# Side-chain replacements in a minibinder against an Algoriphagus DUF1573 protein

An aspartate, set on a strand between tyrosine and leucine side chains, marks this site on the DUF1573 domain-containing protein from Algoriphagus. A 70-residue minibinder was modelled with its two helices against the target's strands, nearby loops and N-terminal helix. All structures and outcomes here were computed, and none was measured.

Target sequence: MKKYYSYLFFALSVLLLSYAIYHRFFKDDIYDPLEGVELTTVSISKRNINLGEVGKREEARGEFFVKNTGSNDLIITNVEVSCTCSSAALLDNKISPNDSISIKVNYNKKLPSYFYSDVLVHGNFPGSPEILSFEGIYNGNDLESPD

Starting binder: DPIIIILEIILAAFEEILEMMREYMEAIGERGGEGSEEIQERLREMRRELIRMREFLRRRLPQLERELAA

This is the structural model for those sequences.
């Protein structure tokens, strides 16, 4: 019990120190994700998908749309999912100006659960990665066969 | 190198904090209740900022290691 409070206090102290360091030393948002690749801009209409309660696991999926709003090709270098409970798929990693691509996300666990996943989309745009979220409740009704 | 070690410790702390936040968000999501949606939205925003800080460190740490090895 007393050790747990010490860990909590230490974790909070590290967080505050990191926040101060971040603001003090890393104030510009300029990044160098790809050598030799010109930057573009993106627009994402919906950053959080909450499915609410889903009864069938195949319905526990969502789709994010990323639009290239700049003048150069959008190159998506990586799509990272923060939880092994979910996976993300991308059909193409190079998107022409004014075009859009979908990122399909699925919940993959067999057991009923509330799930929350971050989807990090890395690319040649300012503020990369874009951080999206996918959540819901799989209630497992499809596991209870009507037989 | 002490700077590399400190940054690795900070990165590990970010990973632990983010995992604890995810577990807490899942507990609130299962329980529901009045005001839970507002709390969850606040937590999503805080989590996004922490993830941005972690990603910055993930990018900078290999760069610093290469510079020190040169």

Each trial modified the current lead, initially the starting binder, and was compared with it.

## Trial 1: E30N

The E30N replacement greatly boosted predicted affinity. Glu30, on the binder's first helix, had only grazed target Tyr114, whereas Asn30 formed hydrogen bonds to target Ser113 and the Tyr114 backbone. The short amide can both donate and accept hydrogen bonds, which probably suited this stretch of strand. Binder Arg22 also gained contact with target Cys83, while binder Glu26 lost its packing against Tyr114. This variant became the current lead.

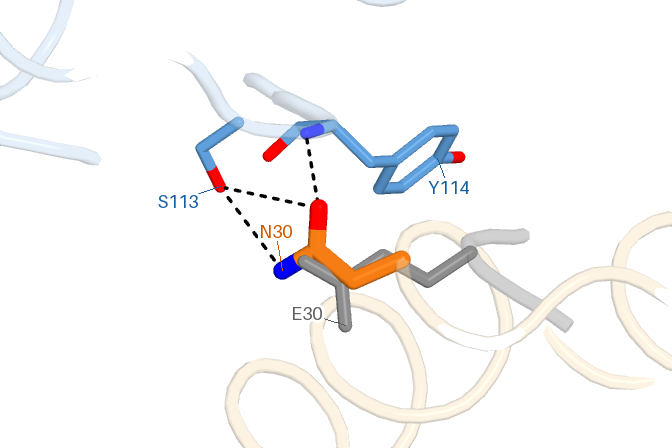
E30N near target Ser113 and Tyr114, with the old side chain in gray, the new one in orange and target residues in blue. Dashes in these pictures mark polar contacts in a single prediction; the description keeps to bonds found in a majority of the models.

## Trial 2: E49W and E55K

Checked in silico, E49W with E55K looked like a major downgrade. On the second helix, Trp49 reached target Tyr19, where Glu49 had lacked a steady partner. Lys55 removed a like-charge pairing with target Glu80 and hydrogen-bonded to the target's Ser128 backbone, but lost contact with target Leu120. Binder Arg59 lost its own bond to Ser128, so the lysine may merely have displaced an existing interaction. Neither replacement was kept.

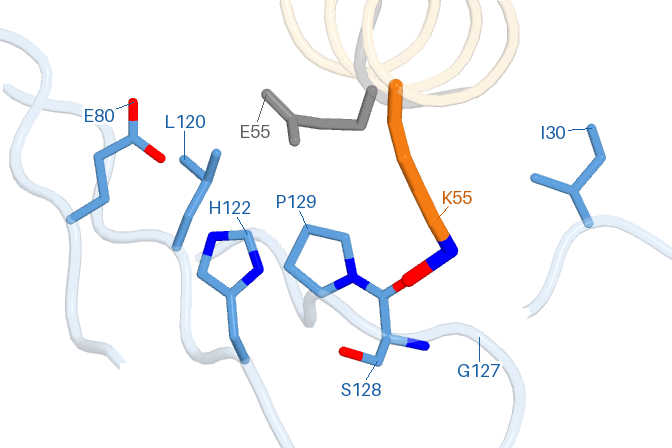
E55K with target Glu80, Leu120, Ser128 and Pro129.

## Trial 3: R47S, I51M and E55G

The bottom line on R47S, I51M and E55G was far poorer predicted binding. Arg47 had formed a salt bridge with target Asp118, Ile51 had nestled among target Asp118, Leu120 and Ile131, and Glu55 had lain against target Leu120 and Pro129. The variant could not be placed with confidence, so its contacts were unknown. Serine cannot form a salt bridge and glycine tends to destabilize helices, but no single cause was isolated. The set was dropped.

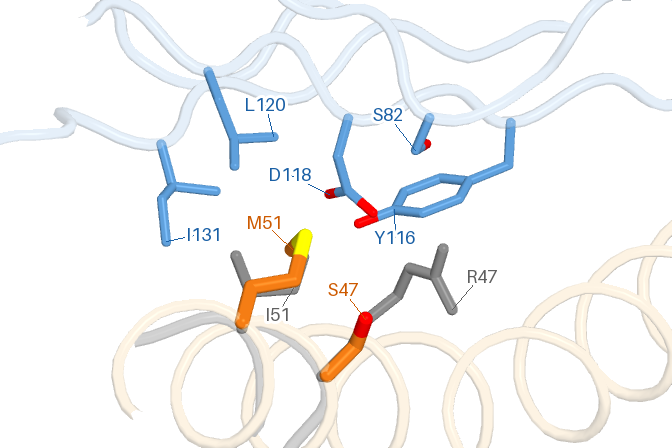
I51M and R47S with target Tyr116, Asp118, Leu120 and Ile131.

## Trial 4: N30H and F56V

N30H and F56V, placed in the current lead, seemed unfavorable to predicted binding. His30 only brushed target Tyr114 and made neither of the asparagine's hydrogen bonds. Phe56 had rested against target Phe25 and Phe26, while the smaller Val56 met target Tyr22 and Phe26. The lost bonds or the reduced aromatic surface could each have contributed, and both replacements were discarded.

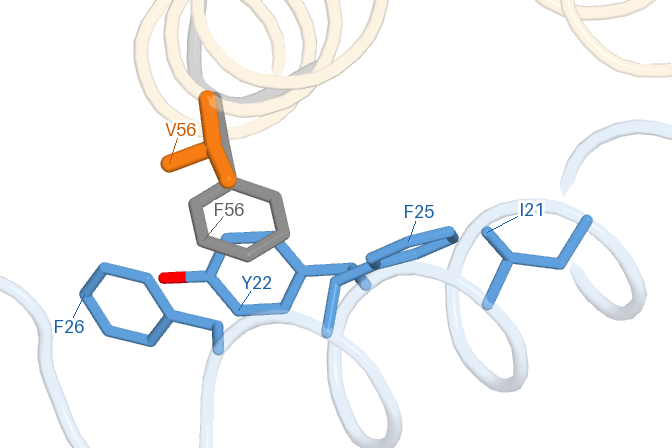
F56V with target Tyr22, Phe25 and Phe26.

## Trial 5: I10L and N30F

For the I10L and N30F variant, predicted affinity fell. Leu10 settled against target Ser18, which Ile10 had scarcely reached. Phe30 spread across target Pro112, Ser113, Tyr114 and Ile137 but gave up the asparagine's hydrogen bonds. As with histidine, this suggested that a larger ring was no substitute for those bonds, although neither ring was tested alone. The current lead stood.

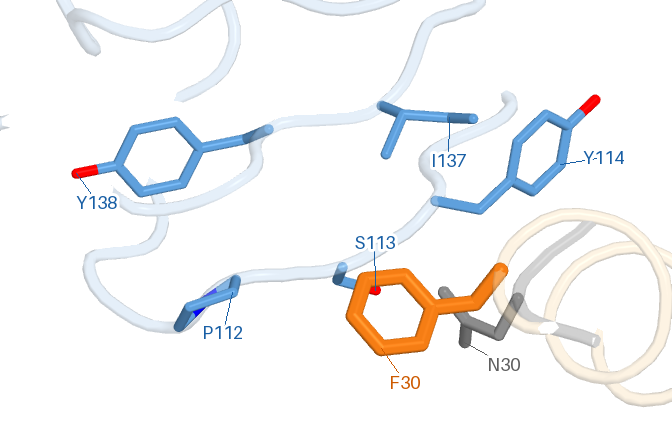
N30F with target Pro112, Ser113, Tyr114 and Ile137.

## Trial 6: I51Q

For predicted binding, I51Q was strongly detrimental. Gln51 hydrogen-bonded to target Asp118 and still touched target Ile131, but lost the isoleucine's contact with target Leu120. Binder Arg47 also stopped packing against Asp118, and a new salt bridge from binder Arg54 to target Glu80 did not compensate. Burying a polar amide between hydrophobic side chains was probably costly. Ile51 was retained.

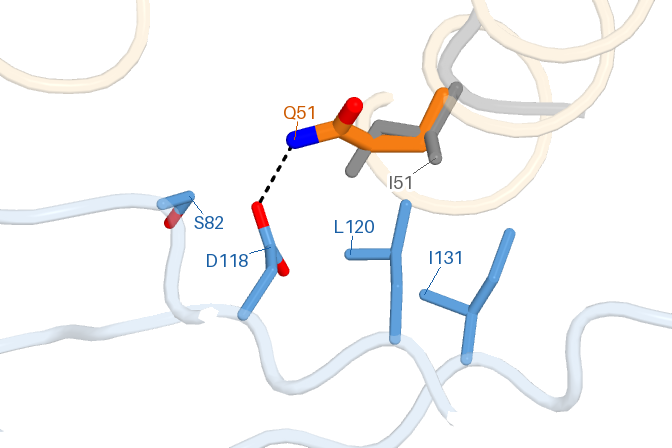
I51Q with target Asp118, Leu120 and Ile131.

## Trial 7: R54H

The R54H replacement compromised predicted affinity. Arg54 had only skimmed target Glu80 and Leu120, and His54 had no steady partner, while binder Arg52 gained a hydrogen bond to the target's Gly127 backbone. These contacts explained little, but a long, positive side chain may have suited the acidic Glu80 better than a short, mostly neutral one. Arg54 stayed.

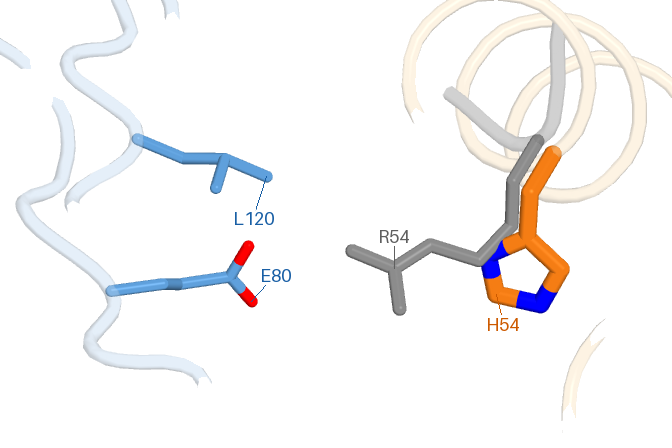
R54H with target Glu80 and Leu120.

## Trial 8: I10N, I51M and R59I

In silico, I10N, I51M and R59I together looked like a severe downgrade. Asn10, like Ile10, made only marginal contact with the target helix. Met51 kept target Asp118 and Leu120 but lost Ile131. Ile59 touched target Ile30, giving up the arginine's contact with target Tyr31 and its hydrogen bond to the Ser128 backbone. Methionine may have fitted less well than branched isoleucine despite being hydrophobic, though its effect was not isolated. None was carried forward.

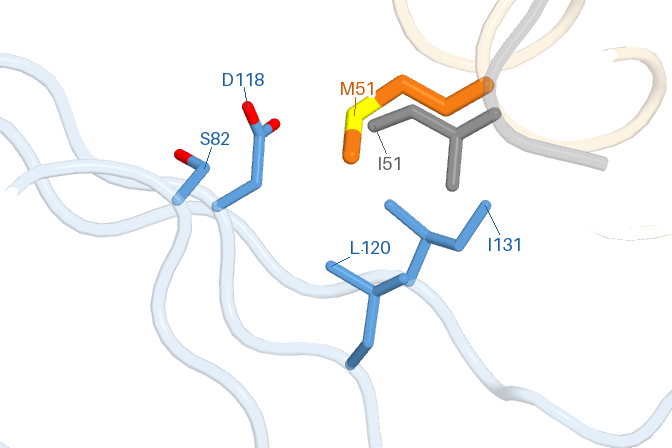
I51M with target Asp118, Leu120 and Ile131.

## Trial 9: L7I and R58H

The net result of L7I and R58H was poorer predicted binding. Leu7 had only grazed target Ile21, and Ile7 had no steady contact. Arg58 had formed a salt bridge with target Glu80, which His58 did not reproduce. That lost charge pair was the likelier cause, and both replacements were rejected.

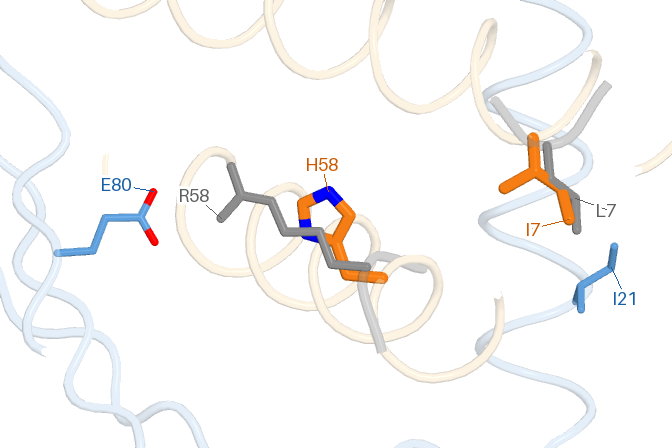
R58H and L7I with target Glu80 and Ile21.

## Trial 10: E26V and R44K

E26V and R44K, introduced into the current lead, appeared favorable to predicted binding. Val26 lay against target Tyr114, which Glu26 had only brushed. Lys44 preserved the arginine's contact with target Tyr116 and its salt bridge to target Glu135. The pose shifted, bringing binder Glu41 near the like-charged Glu135. A nonpolar group beside the tyrosine ring plausibly helped, although the two effects could not be separated. The pair entered the current lead.

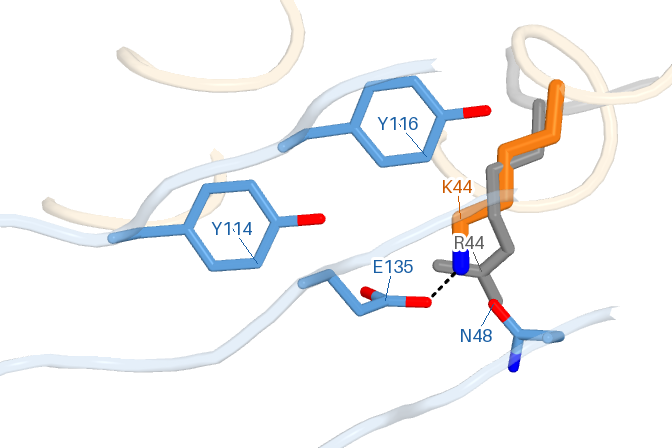
R44K with target Asn48, Tyr114, Tyr116 and Glu135.

## Trial 11: R48V, R52Y and L57F

For the R48V, R52Y and L57F variant, predicted affinity rose. Val48 pressed against target Ile131, which Arg48 had scarcely touched. Tyr52 kept the arginine's Ile131 contact, covered target Pro129 and hydrogen-bonded to its backbone. Phe57 reached target Ser18, whereas Leu57 had lacked a steady partner. The pose shifted, and binder Phe14 and Ile17 gained contacts with target Leu15. Better hydrophobic coverage was a plausible shared explanation, and all three joined the current lead.

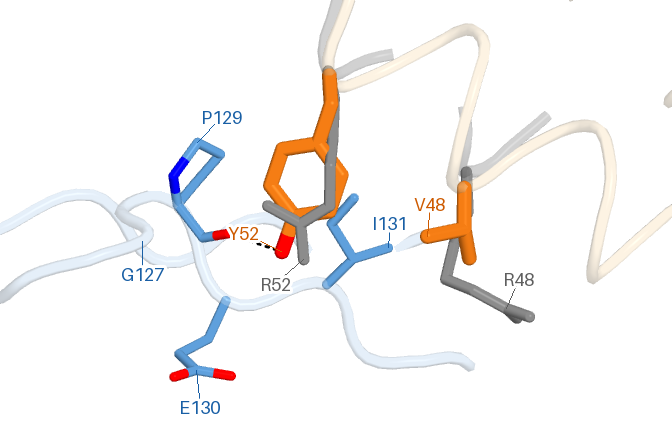
R52Y and R48V with target Pro129, Glu130 and Ile131.

## Trial 12: I17V, M53F and E55S

For predicted binding, I17V, M53F and E55S were jointly detrimental. Val17 lost the isoleucine's contacts with target Ala11 and Leu15. Phe53 merely skimmed target Tyr22, where Met53 had fitted against target Ser18 and Tyr19. Ser55 removed the like charge near target Glu80 but loosened contact with target Pro129. Binder Ala13 and Phe14 also lost contacts, suggesting a weaker hold on the target helix. The set was dropped.

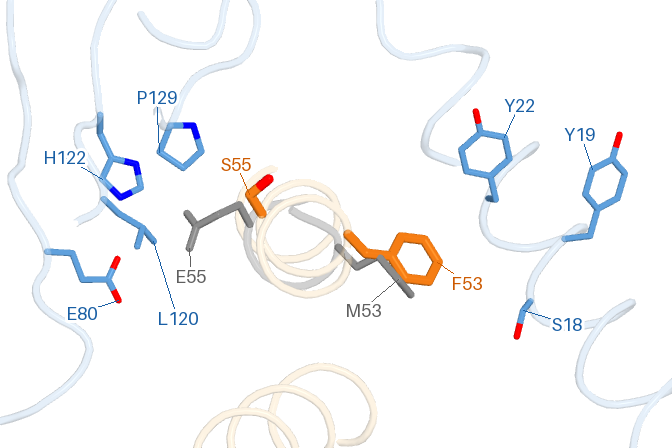
M53F and E55S with target Ser18, Tyr19, Tyr22, Glu80 and Pro129.

## Trial 13: E19L, Q40M and F57Y

The E19L, Q40M and F57Y replacements left predicted affinity about unchanged. Binder position 19 had no steady partner before or after. Met40 made firmer contact with target Tyr114 than Gln40 had, and Tyr57 met target Ser18 as Phe57 had. Binder Ala13, Phe14 and Ile17 lost contacts along the target helix, so gains and losses may have cancelled. The current lead was kept.

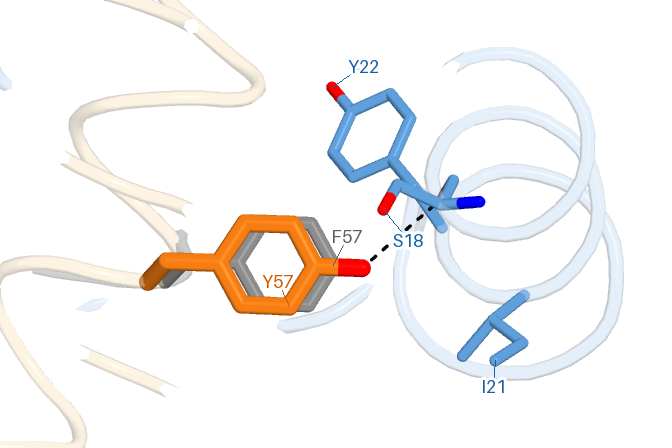
F57Y with target Ser18, Ile21 and Tyr22.

## Trial 14: I10K, V26I and R54Q

Checked computationally, I10K, V26I and R54Q looked like a large downgrade. Lys10 lost the isoleucine's contact with target Val14, while Ile26 touched target Tyr114 as Val26 had. Gln54 lost the salt bridge that Arg54 made with target Glu80 in this lead. That loss agreed with the R54H result, though a charge beside the target's hydrophobic helix may also have hurt. None was adopted.

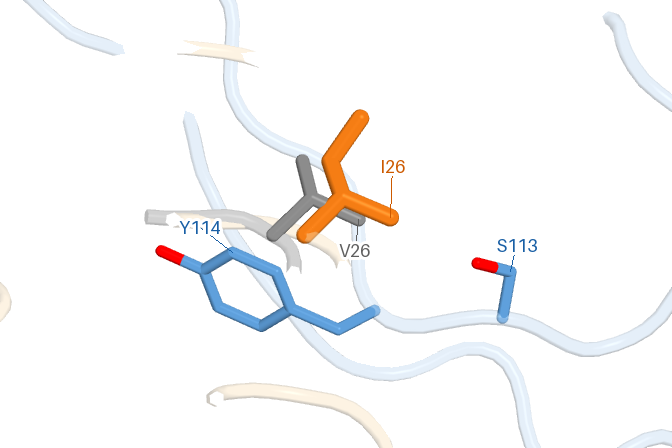
V26I with target Ser113 and Tyr114.

## Trial 15: A27M

The bottom line on A27M was that predicted binding was essentially unaffected. Neither alanine nor methionine at this first-helix position made steady contact with the target, so the extra hydrophobic surface presumably went unused. Ala27 remained.

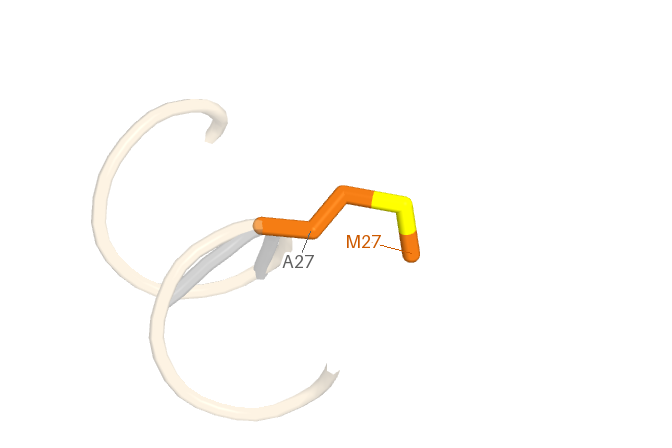
A27M, with no target residue close enough to be drawn.

## Trial 16: Q40L, I51E and E55L

Q40L, I51E and E55L, placed in the current lead, seemed highly unfavorable to predicted binding. Leu40 improved on the glutamine's faint contact with target Tyr114, and Leu55 removed the like charge near target Glu80 while reaching target Leu120. Glu51, however, lost the isoleucine's Leu120 contact and put a negative charge beside target Asp118. The pose shifted, and binder Ala13 and Ile17 lost their contacts with the target helix. Glu51 was the likeliest cause, given the I51Q result. The set was rejected.

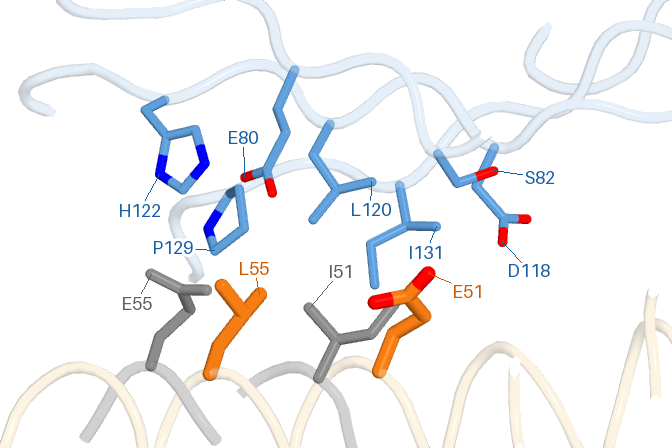
E55L and I51E with target Glu80, Asp118, Leu120, Pro129 and Ile131.

## Trial 17: R22N

For the R22N variant, predicted affinity stayed roughly level. Asn22 traded the arginine's contact with target Cys83 for a hydrogen bond to the target's Tyr116 backbone. Binder Gln40 gained contact with target Tyr114, while binder Val26 and Arg47 lost packing against Tyr114 and Tyr116, respectively. The exchanges apparently balanced, and Arg22 was retained.

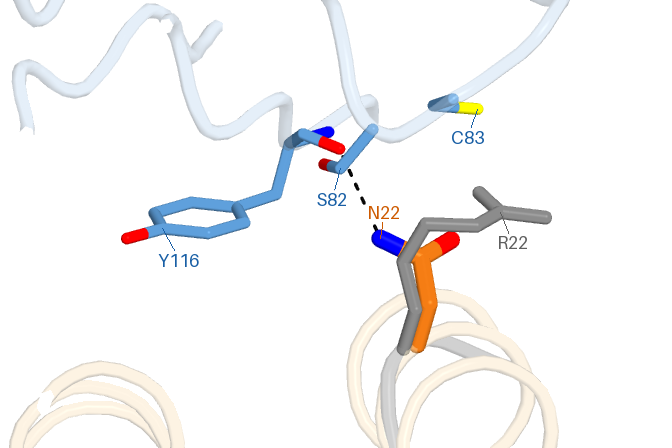
R22N with target Ser82, Cys83 and Tyr116.

## Final design

The best design came from trial 11 and carried E26V, E30N, R44K, R48V, R52Y and L57F. Its interface was modelled with confidence, and its predicted binding was far better than that of the starting binder.

Final binder: DPIIIILEIILAAFEEILEMMREYMVAIGNRGGEGSEEIQERLKEMRVELIYMREFFRRRLPQLERELAA

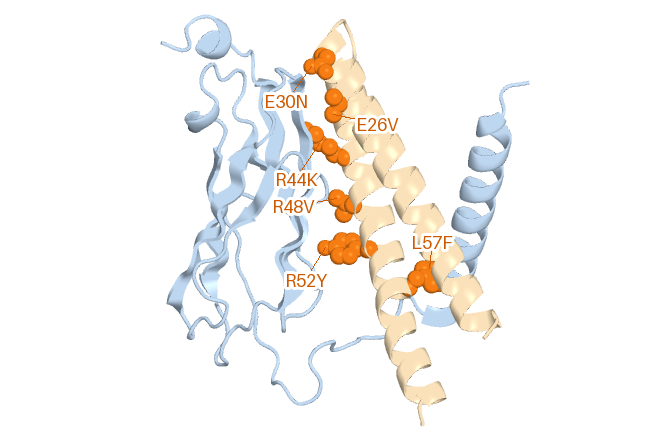
The final complex, with the target in pale blue, the binder in pale orange and side chains that differ from the start as orange spheres.

## What the predictions favored

The clearest preferences, each isolated by a single replacement, were binder Ile51 among target Asp118, Leu120 and Ile131, Asn30 hydrogen-bonded to target Ser113 and Tyr114, and Arg54 near target Glu80. The favored design also paired binder Lys44, Arg47 and Arg58 with target Glu135, Asp118 and Glu80, respectively, and bonded Arg59 to the target's Ser128 backbone.

Evidence from combined replacements favored valines at binder positions 26 and 48, against target Tyr114 and Ile131, and tyrosine at 52, over target Pro129. Nonpolar binder residues, including Ile10, Phe14, Ile17, Met53, Phe56 and Phe57, lined the target helix.

The predictions argued against polar or acidic residues at binder position 51, and methionine there appeared only in much poorer variants. They also disfavored rings at 30, the loss of positive charges facing the target's acidic residues, and reduced contact with its helix. Binder Glu55 lay near the like-charged Glu80, yet every variant replacing it fared worse, always alongside other changes, so its best identity remained unresolved.